Side-chain chemistry at a minibinder interface

This site on a DUF7673 domain-containing protein from Pseudomonas sets greasy helical side chains among charged and polar ones, beside a short loop. The problem for an 86-residue minibinder is to cover that mixed surface while compensating any polar group it takes away from water. All structures and binding effects described here come from computation, not from measurement.

Target sequence: MNIPTHQQLIIAAFLELEEVAYTHSNQGRRAREFLLSFHDNRKVDIFGFVSLDEKLQRCVMLLIESHINSPHCISLIFKSRLIELSNFEDM

Starting binder sequence: SRYPIRPLTPEERAEFERLLERIDRLKRQAEEIDSPEALEAAEALGLLAIIVRMVLAGRWAGYGENIRNALDEIEAFVERAQRRQA

At the start, the binder's second helix lays Leu47, Ile50 and Ile51 around target Ile11, while binder Glu40 meets the target loop at His72. The third helix runs past target Leu76 to Ser80, and binder Tyr3 and Trp60 reach target Arg81 from loops. Each trial mutates the parent, meaning the best design so far.

In trial 1, p.Tyr3His/p.Glu73Lys is predicted to make a better binder than the parent, and both mutations are carried forward. The contacts do not explain why. Binder His3 only grazes target Glu84, to which tyrosine makes a hydrogen bond, and Lys73 replaces a salt bridge to target Lys79 with a like-charge pairing. Binder Ala70 gains contact with target Leu76, but Ile51 loses target Ile11.

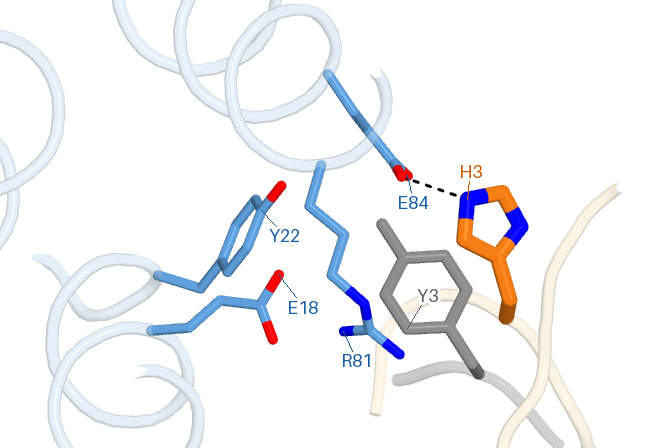
Binder p.Tyr3His, with the old side chain gray, the new one orange, and target Glu18, Tyr22, Arg81 and Glu84 blue. Throughout, dashed lines are the polar contacts of just the one model drawn; a bond that most other predictions lack is treated as absent in the text.

In trial 2, p.Glu40Leu/p.Asn66Glu is predicted to be strongly affinity-lowering. The variant cannot be placed reliably, so only the parent's contacts offer clues. Leucine cannot reproduce the hydrogen bond from binder Glu40 to the backbone of target His72, and Glu66 may disturb the one Asn66 makes to target Ser80. Either could be responsible.

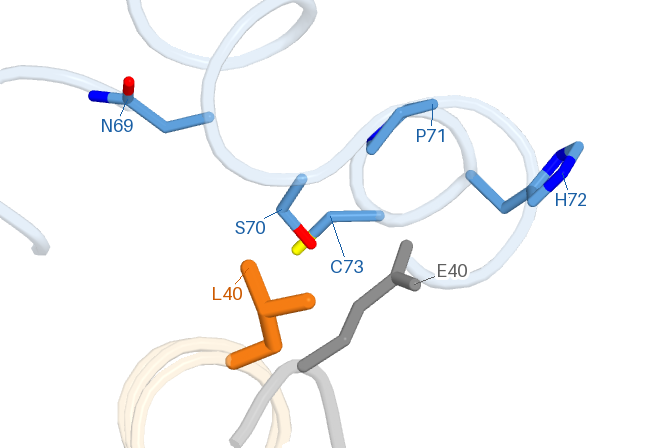
Binder p.Glu40Leu beside target Asn69 through Cys73.

In trial 3, p.His3Tyr/p.Leu39Arg is computed to perform better than the parent and replaces it. The restored tyrosine rests against target Arg81, plausibly offering more surface than histidine. Binder position 39 makes no lasting target contact with either side chain, but the pair is tested together, so neither mutation earns sole credit.

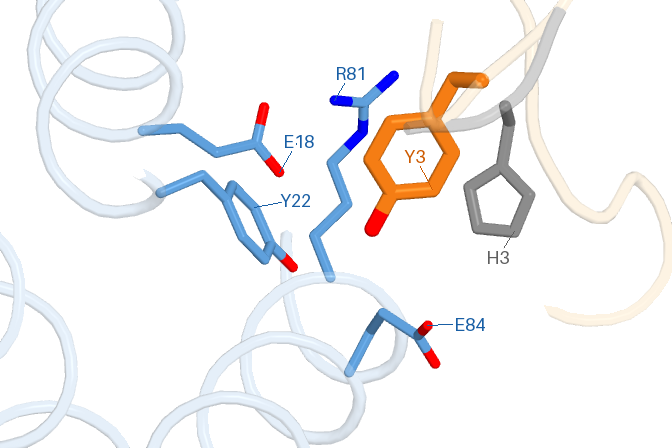
Binder p.His3Tyr among target Glu18, Tyr22, Arg81 and Glu84.

For trial 4, p.Leu47Ile/p.Tyr63Phe, predicted affinity is compromised. Binder Ile47 touches target Gln7, Ile10, Ile11 and Ile77 just as leucine does, and Phe63 sits more fully against target Ser80 than tyrosine does. The contacts give no clear cause, although isoleucine's branching near the backbone or the missing tyrosine hydroxyl could matter.

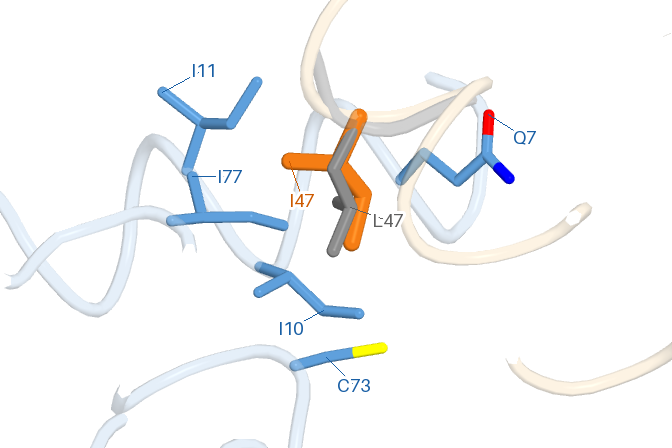
Binder p.Leu47Ile with target Gln7, Ile10, Ile11, Cys73 and Ile77.

Trial 5, p.Arg2Asn/p.Leu47Gly, is expected to give a far poorer binder than the parent. No dependable arrangement of the complex emerges. Glycine removes the side chain that spans target Ile10, Ile11 and Ile77, while neutral asparagine cannot keep binder Arg2's salt bridge to target Glu84. Both losses may contribute.

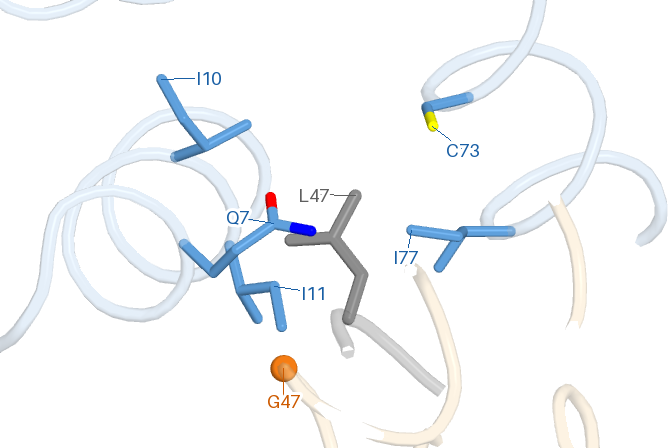
Binder p.Leu47Gly facing target Gln7, Ile10, Ile11, Cys73 and Ile77.

In trial 6, p.Glu40Val/p.Ile50Ala/p.Ala61Tyr is predicted to leave the binder much poorer, and its placement is uncertain. Valine's side chain cannot hydrogen-bond to target His72, alanine offers less surface than Ile50 to target Gln7, Gln8 and Ile11, and Tyr61 adds bulk near target Arg81. Their effects cannot be separated.

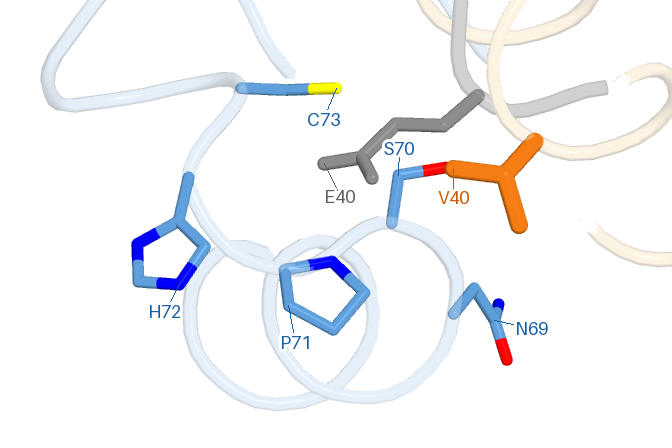
Binder p.Glu40Val near target Asn69 through Cys73.

In trial 7, p.Glu40Tyr/p.Ala61Glu is modelled as affinity-lowering. Binder Tyr40 lies against target Ser70 and Cys73 but lacks glutamate's hydrogen bonds to His72, suggesting that contact alone is a poor substitute. Binder Glu61 gives up alanine's faint touch on target Arg81, and Tyr3 and Glu43 also lose contacts.

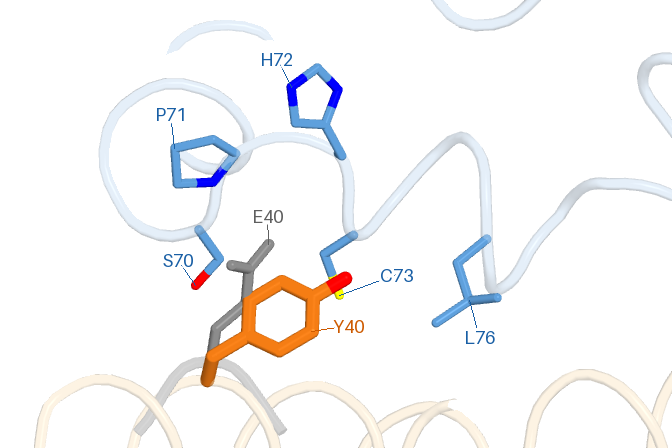
Binder p.Glu40Tyr with target Ser70 through Cys73 and Leu76.

In trial 8, p.Trp60Leu/p.Lys73Glu/p.Arg84Glu is predicted to outperform the parent, and all three mutations are kept. Binder Glu73 regains its salt bridge to target Lys79 and touches Leu76, a plausible gain over repulsion. Binder Leu60 keeps tryptophan's contact with target Leu15 but not those with Phe78 and Arg81, while binder position 84 stays off the interface. Binder Arg2 and Tyr3 gain hydrogen bonds to target Tyr22 and Glu84, respectively. Which mutation matters most is unresolved.

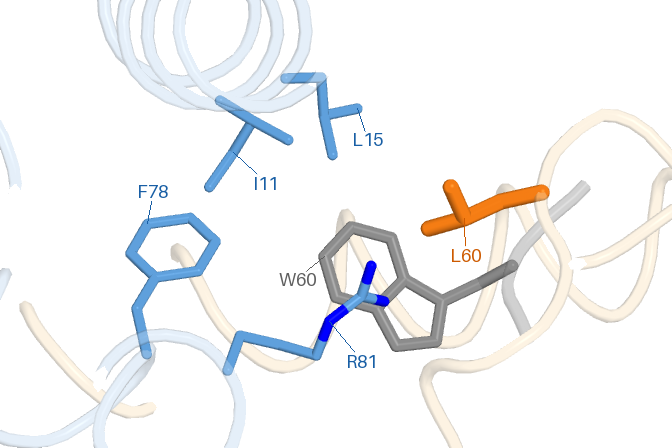
Binder p.Trp60Leu beside target Ile11, Leu15, Phe78 and Arg81.

For trial 9, p.Leu47Glu/p.Leu60Lys, predicted affinity is severely compromised, with no trustworthy bound structure. In the parent, binder Leu47 sits among target isoleucines and Leu60 covers target Leu15. Charges in those places would probably have to shed water with little compensation from their greasy neighbours.

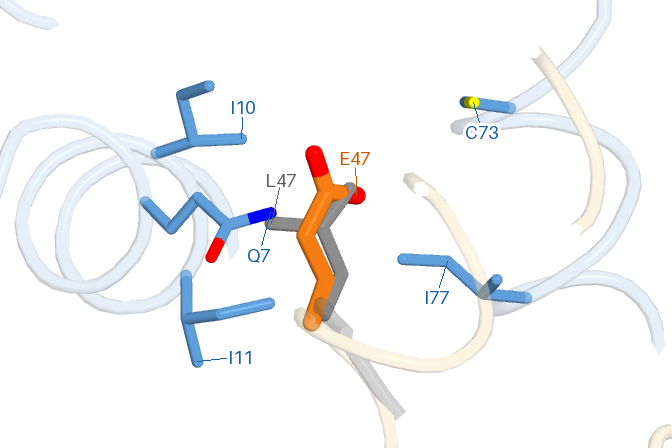
Binder p.Leu47Glu, overlaid on the parent's pose, with target Gln7, Ile10, Ile11, Cys73 and Ile77.

Trial 10, p.Glu40Gln/p.Ile50Tyr/p.Asn66Ser, is expected to bind far more poorly than the parent. Binder Gln40 trades glutamate's hydrogen bonds to target His72 and Cys73 for a backbone-mediated bond with Ser70. In this parent, binder Asn66 bonds to the backbone of target Ile77, Ser80 and Arg81, whereas the shorter serine only skims that region. Binder Tyr50 keeps isoleucine's partners and adds a hydrogen bond to target Gln8, apparently too little to compensate.

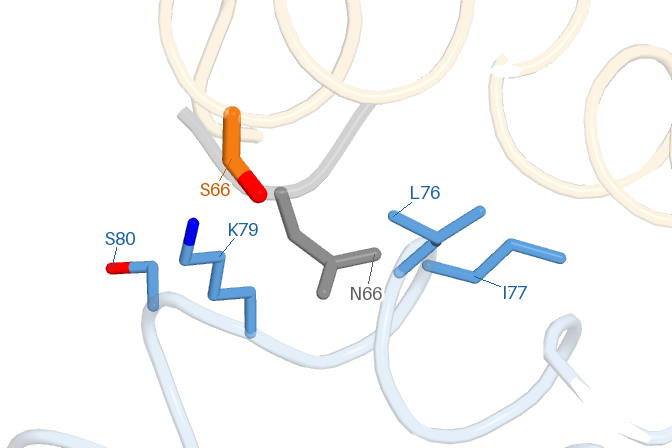
Binder p.Asn66Ser, with the parent overlaid on the new pose, near target Leu76, Ile77, Lys79 and Ser80.

In trial 11, p.Arg2Asn/p.Tyr3Arg/p.Leu47Gly is predicted to leave a much weaker binder. Binder positions 2 and 3 lose their bonds to target Tyr22 and Glu84, and Arg3 brings a like charge near target Arg81. Binder Gly47 makes a backbone hydrogen bond to target Gln7 but loses leucine's hydrophobic packing, so two regions probably suffer together.

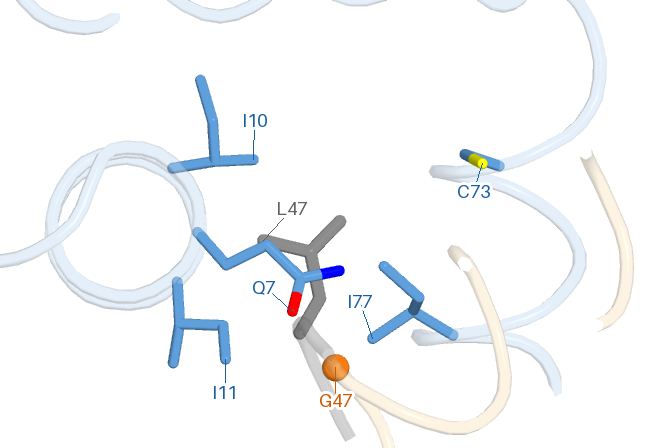
Binder p.Leu47Gly opposite target Gln7, Ile10, Ile11, Cys73 and Ile77.

In trial 12, p.Gly46Leu/p.Gly62Gln/p.Asn66Ala is modelled as sharply affinity-lowering. Binder Leu46 makes fuller contact with target Gln7, but Gln62 loses glycine's backbone hydrogen bond to target Arg81. Binder Ala66 still touches Arg81, without asparagine's bonds to the target backbone. As in trial 10, these polar links look valuable, though neither position is tested alone.

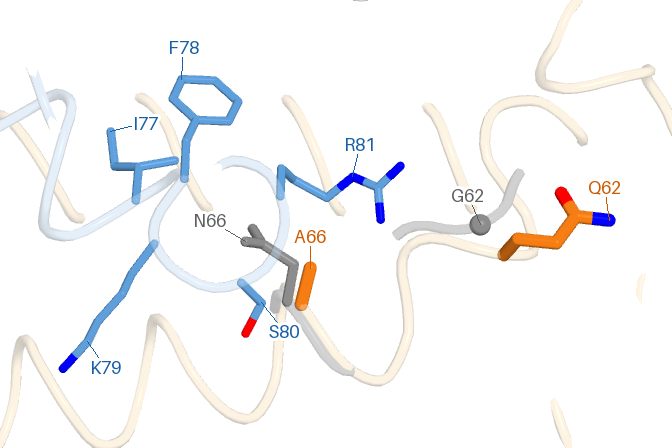
Binder p.Asn66Ala/p.Gly62Gln along target Ile77 through Arg81.

In trial 13, p.Leu56Glu/p.Val78Ile is computed to perform worse than the parent. Neither binder position holds a target contact before or after, so direct contacts offer no explanation. A charge replacing leucine may disturb the binder's own packing. Elsewhere, binder Arg2 loses target Tyr22, while Phe77 gains target His72 and Leu76.

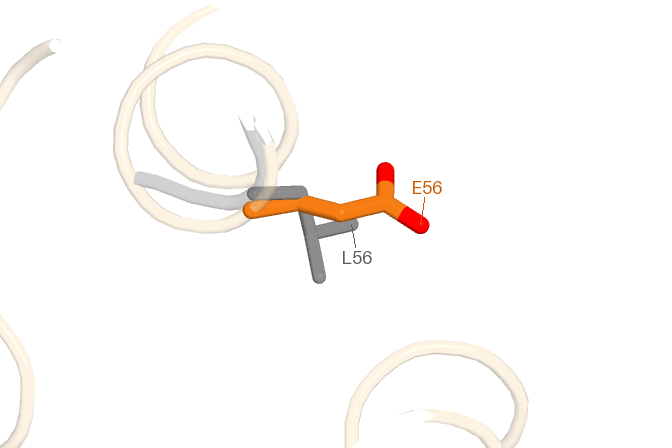
Binder p.Leu56Glu, with no target residue close enough to draw.

For trial 14, p.Glu31Ala/p.Leu47Gly, predicted affinity is badly compromised. Binder Gly47 again exchanges packing against target Ile10, Ile11 and Ile77 for a backbone hydrogen bond to Gln7. Because binder position 31 is off the interface in both designs, this is the clearest suggestion so far that losing Leu47 is itself costly.

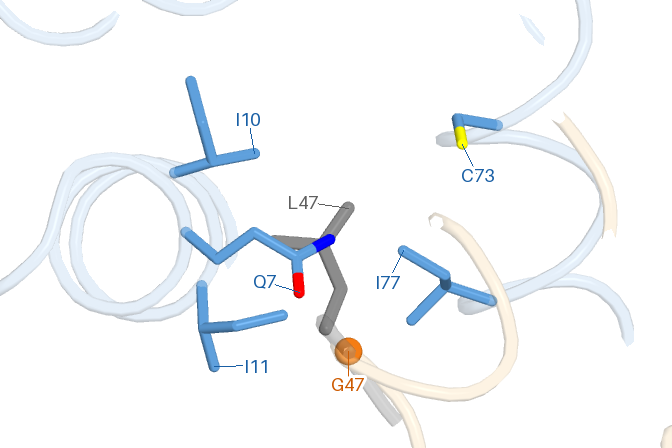
Binder p.Leu47Gly amid target Gln7, Ile10, Ile11, Cys73 and Ile77.

Trial 15, p.Glu40Arg/p.Ala70Gly, is expected to yield a far poorer binder. Binder Arg40 merely brushes target Pro71, losing glutamate's bonds to His72 and Cys73. A target helix begins here, and such ends generally favor a negative hydrogen-bond acceptor, which would fit every replacement of Glu40 tried. Binder Gly70 also loses alanine's contact with target Ile77 and may loosen its own helix.

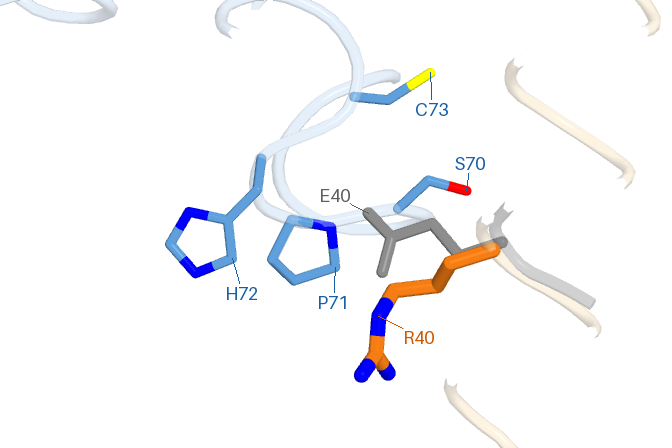
Binder p.Glu40Arg next to target Ser70 through Cys73.

In trial 16, p.Ile50Ser/p.Leu60Val is predicted to weaken binding greatly. Binder Ser50 hydrogen-bonds to target Gln7 but gives up isoleucine's packing across Gln7, Gln8 and Ile11. Binder Val60 still reaches target Leu15, making position 50 the likelier cause, although Arg2 and Tyr3 lose contacts too.

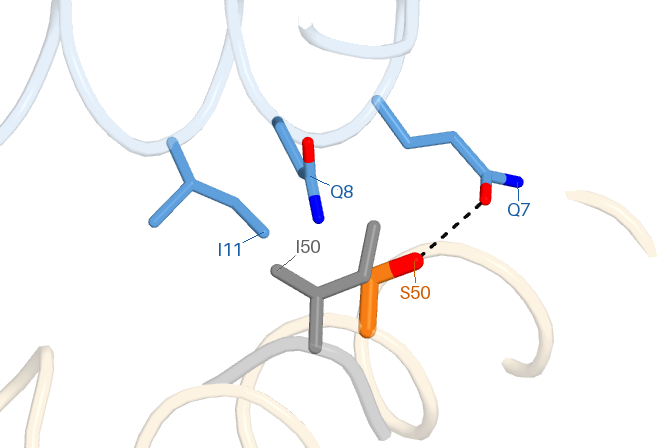
Binder p.Ile50Ser with target Gln7, Gln8 and Ile11.

In trial 17, p.Ile50Val/p.Ile51Leu/p.Asn69Asp is modelled as roughly affinity-preserving, and the parent stays. Each binder position keeps its target partners: Val50 meets Gln7, Gln8 and Ile11, Leu51 meets Ile11 and Phe78, and Asp69 hydrogen-bonds to Ser80. These similar side chains appear able to do the same jobs.

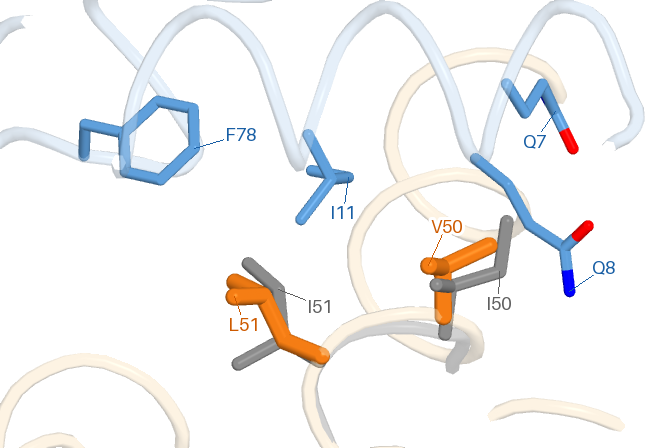
Binder p.Ile50Val/p.Ile51Leu beside target Gln7, Gln8, Ile11 and Phe78.

The best design overall comes from trial 8 and is predicted to bind far better than the start, with a confidently modelled interface. Positions 3 and 73 have returned to their starting residues, so the net change is p.Leu39Arg/p.Trp60Leu/p.Arg84Glu. Of these, only Leu60 steadily touches the target, so direct contacts do not fully explain the gain.

Final binder sequence: SRYPIRPLTPEERAEFERLLERIDRLKRQAEEIDSPEAREAAEALGLLAIIVRMVLAGRLAGYGENIRNALDEIEAFVERAQREQA

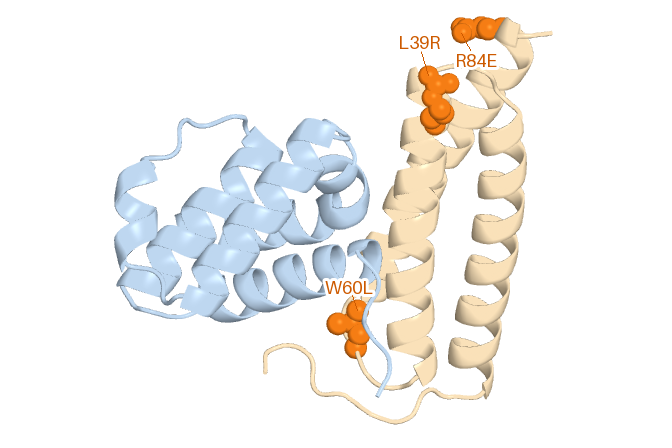
The final complex, with the target pale blue, the binder pale orange, and side chains that differ from the start as orange spheres.

For this target, the predictions favor a hydrophobic centre with well-matched polar groups around it, though every inference rests on combined mutations. At the centre, they favor leucine at binder position 47 against target Ile10, Ile11 and Ile77, aliphatic side chains at 50 and 51, and a nonpolar residue such as leucine at 60 over target Leu15. Around it, they favor binder Glu40 bonding to target His72 and Cys73, with binder Asn66 and Gly62 holding the target stretch from Ile77 to Arg81. The best design also pairs binder Arg2 and Tyr3 with target Glu84, and binder Glu73 with target Lys79, though trial 1 suggests that positions 3 and 73 are more forgiving. The predictions weigh against charges or very small side chains in the hydrophobic centre, against replacing Glu40 or Asn66, and against assuming that a position away from the interface can change freely.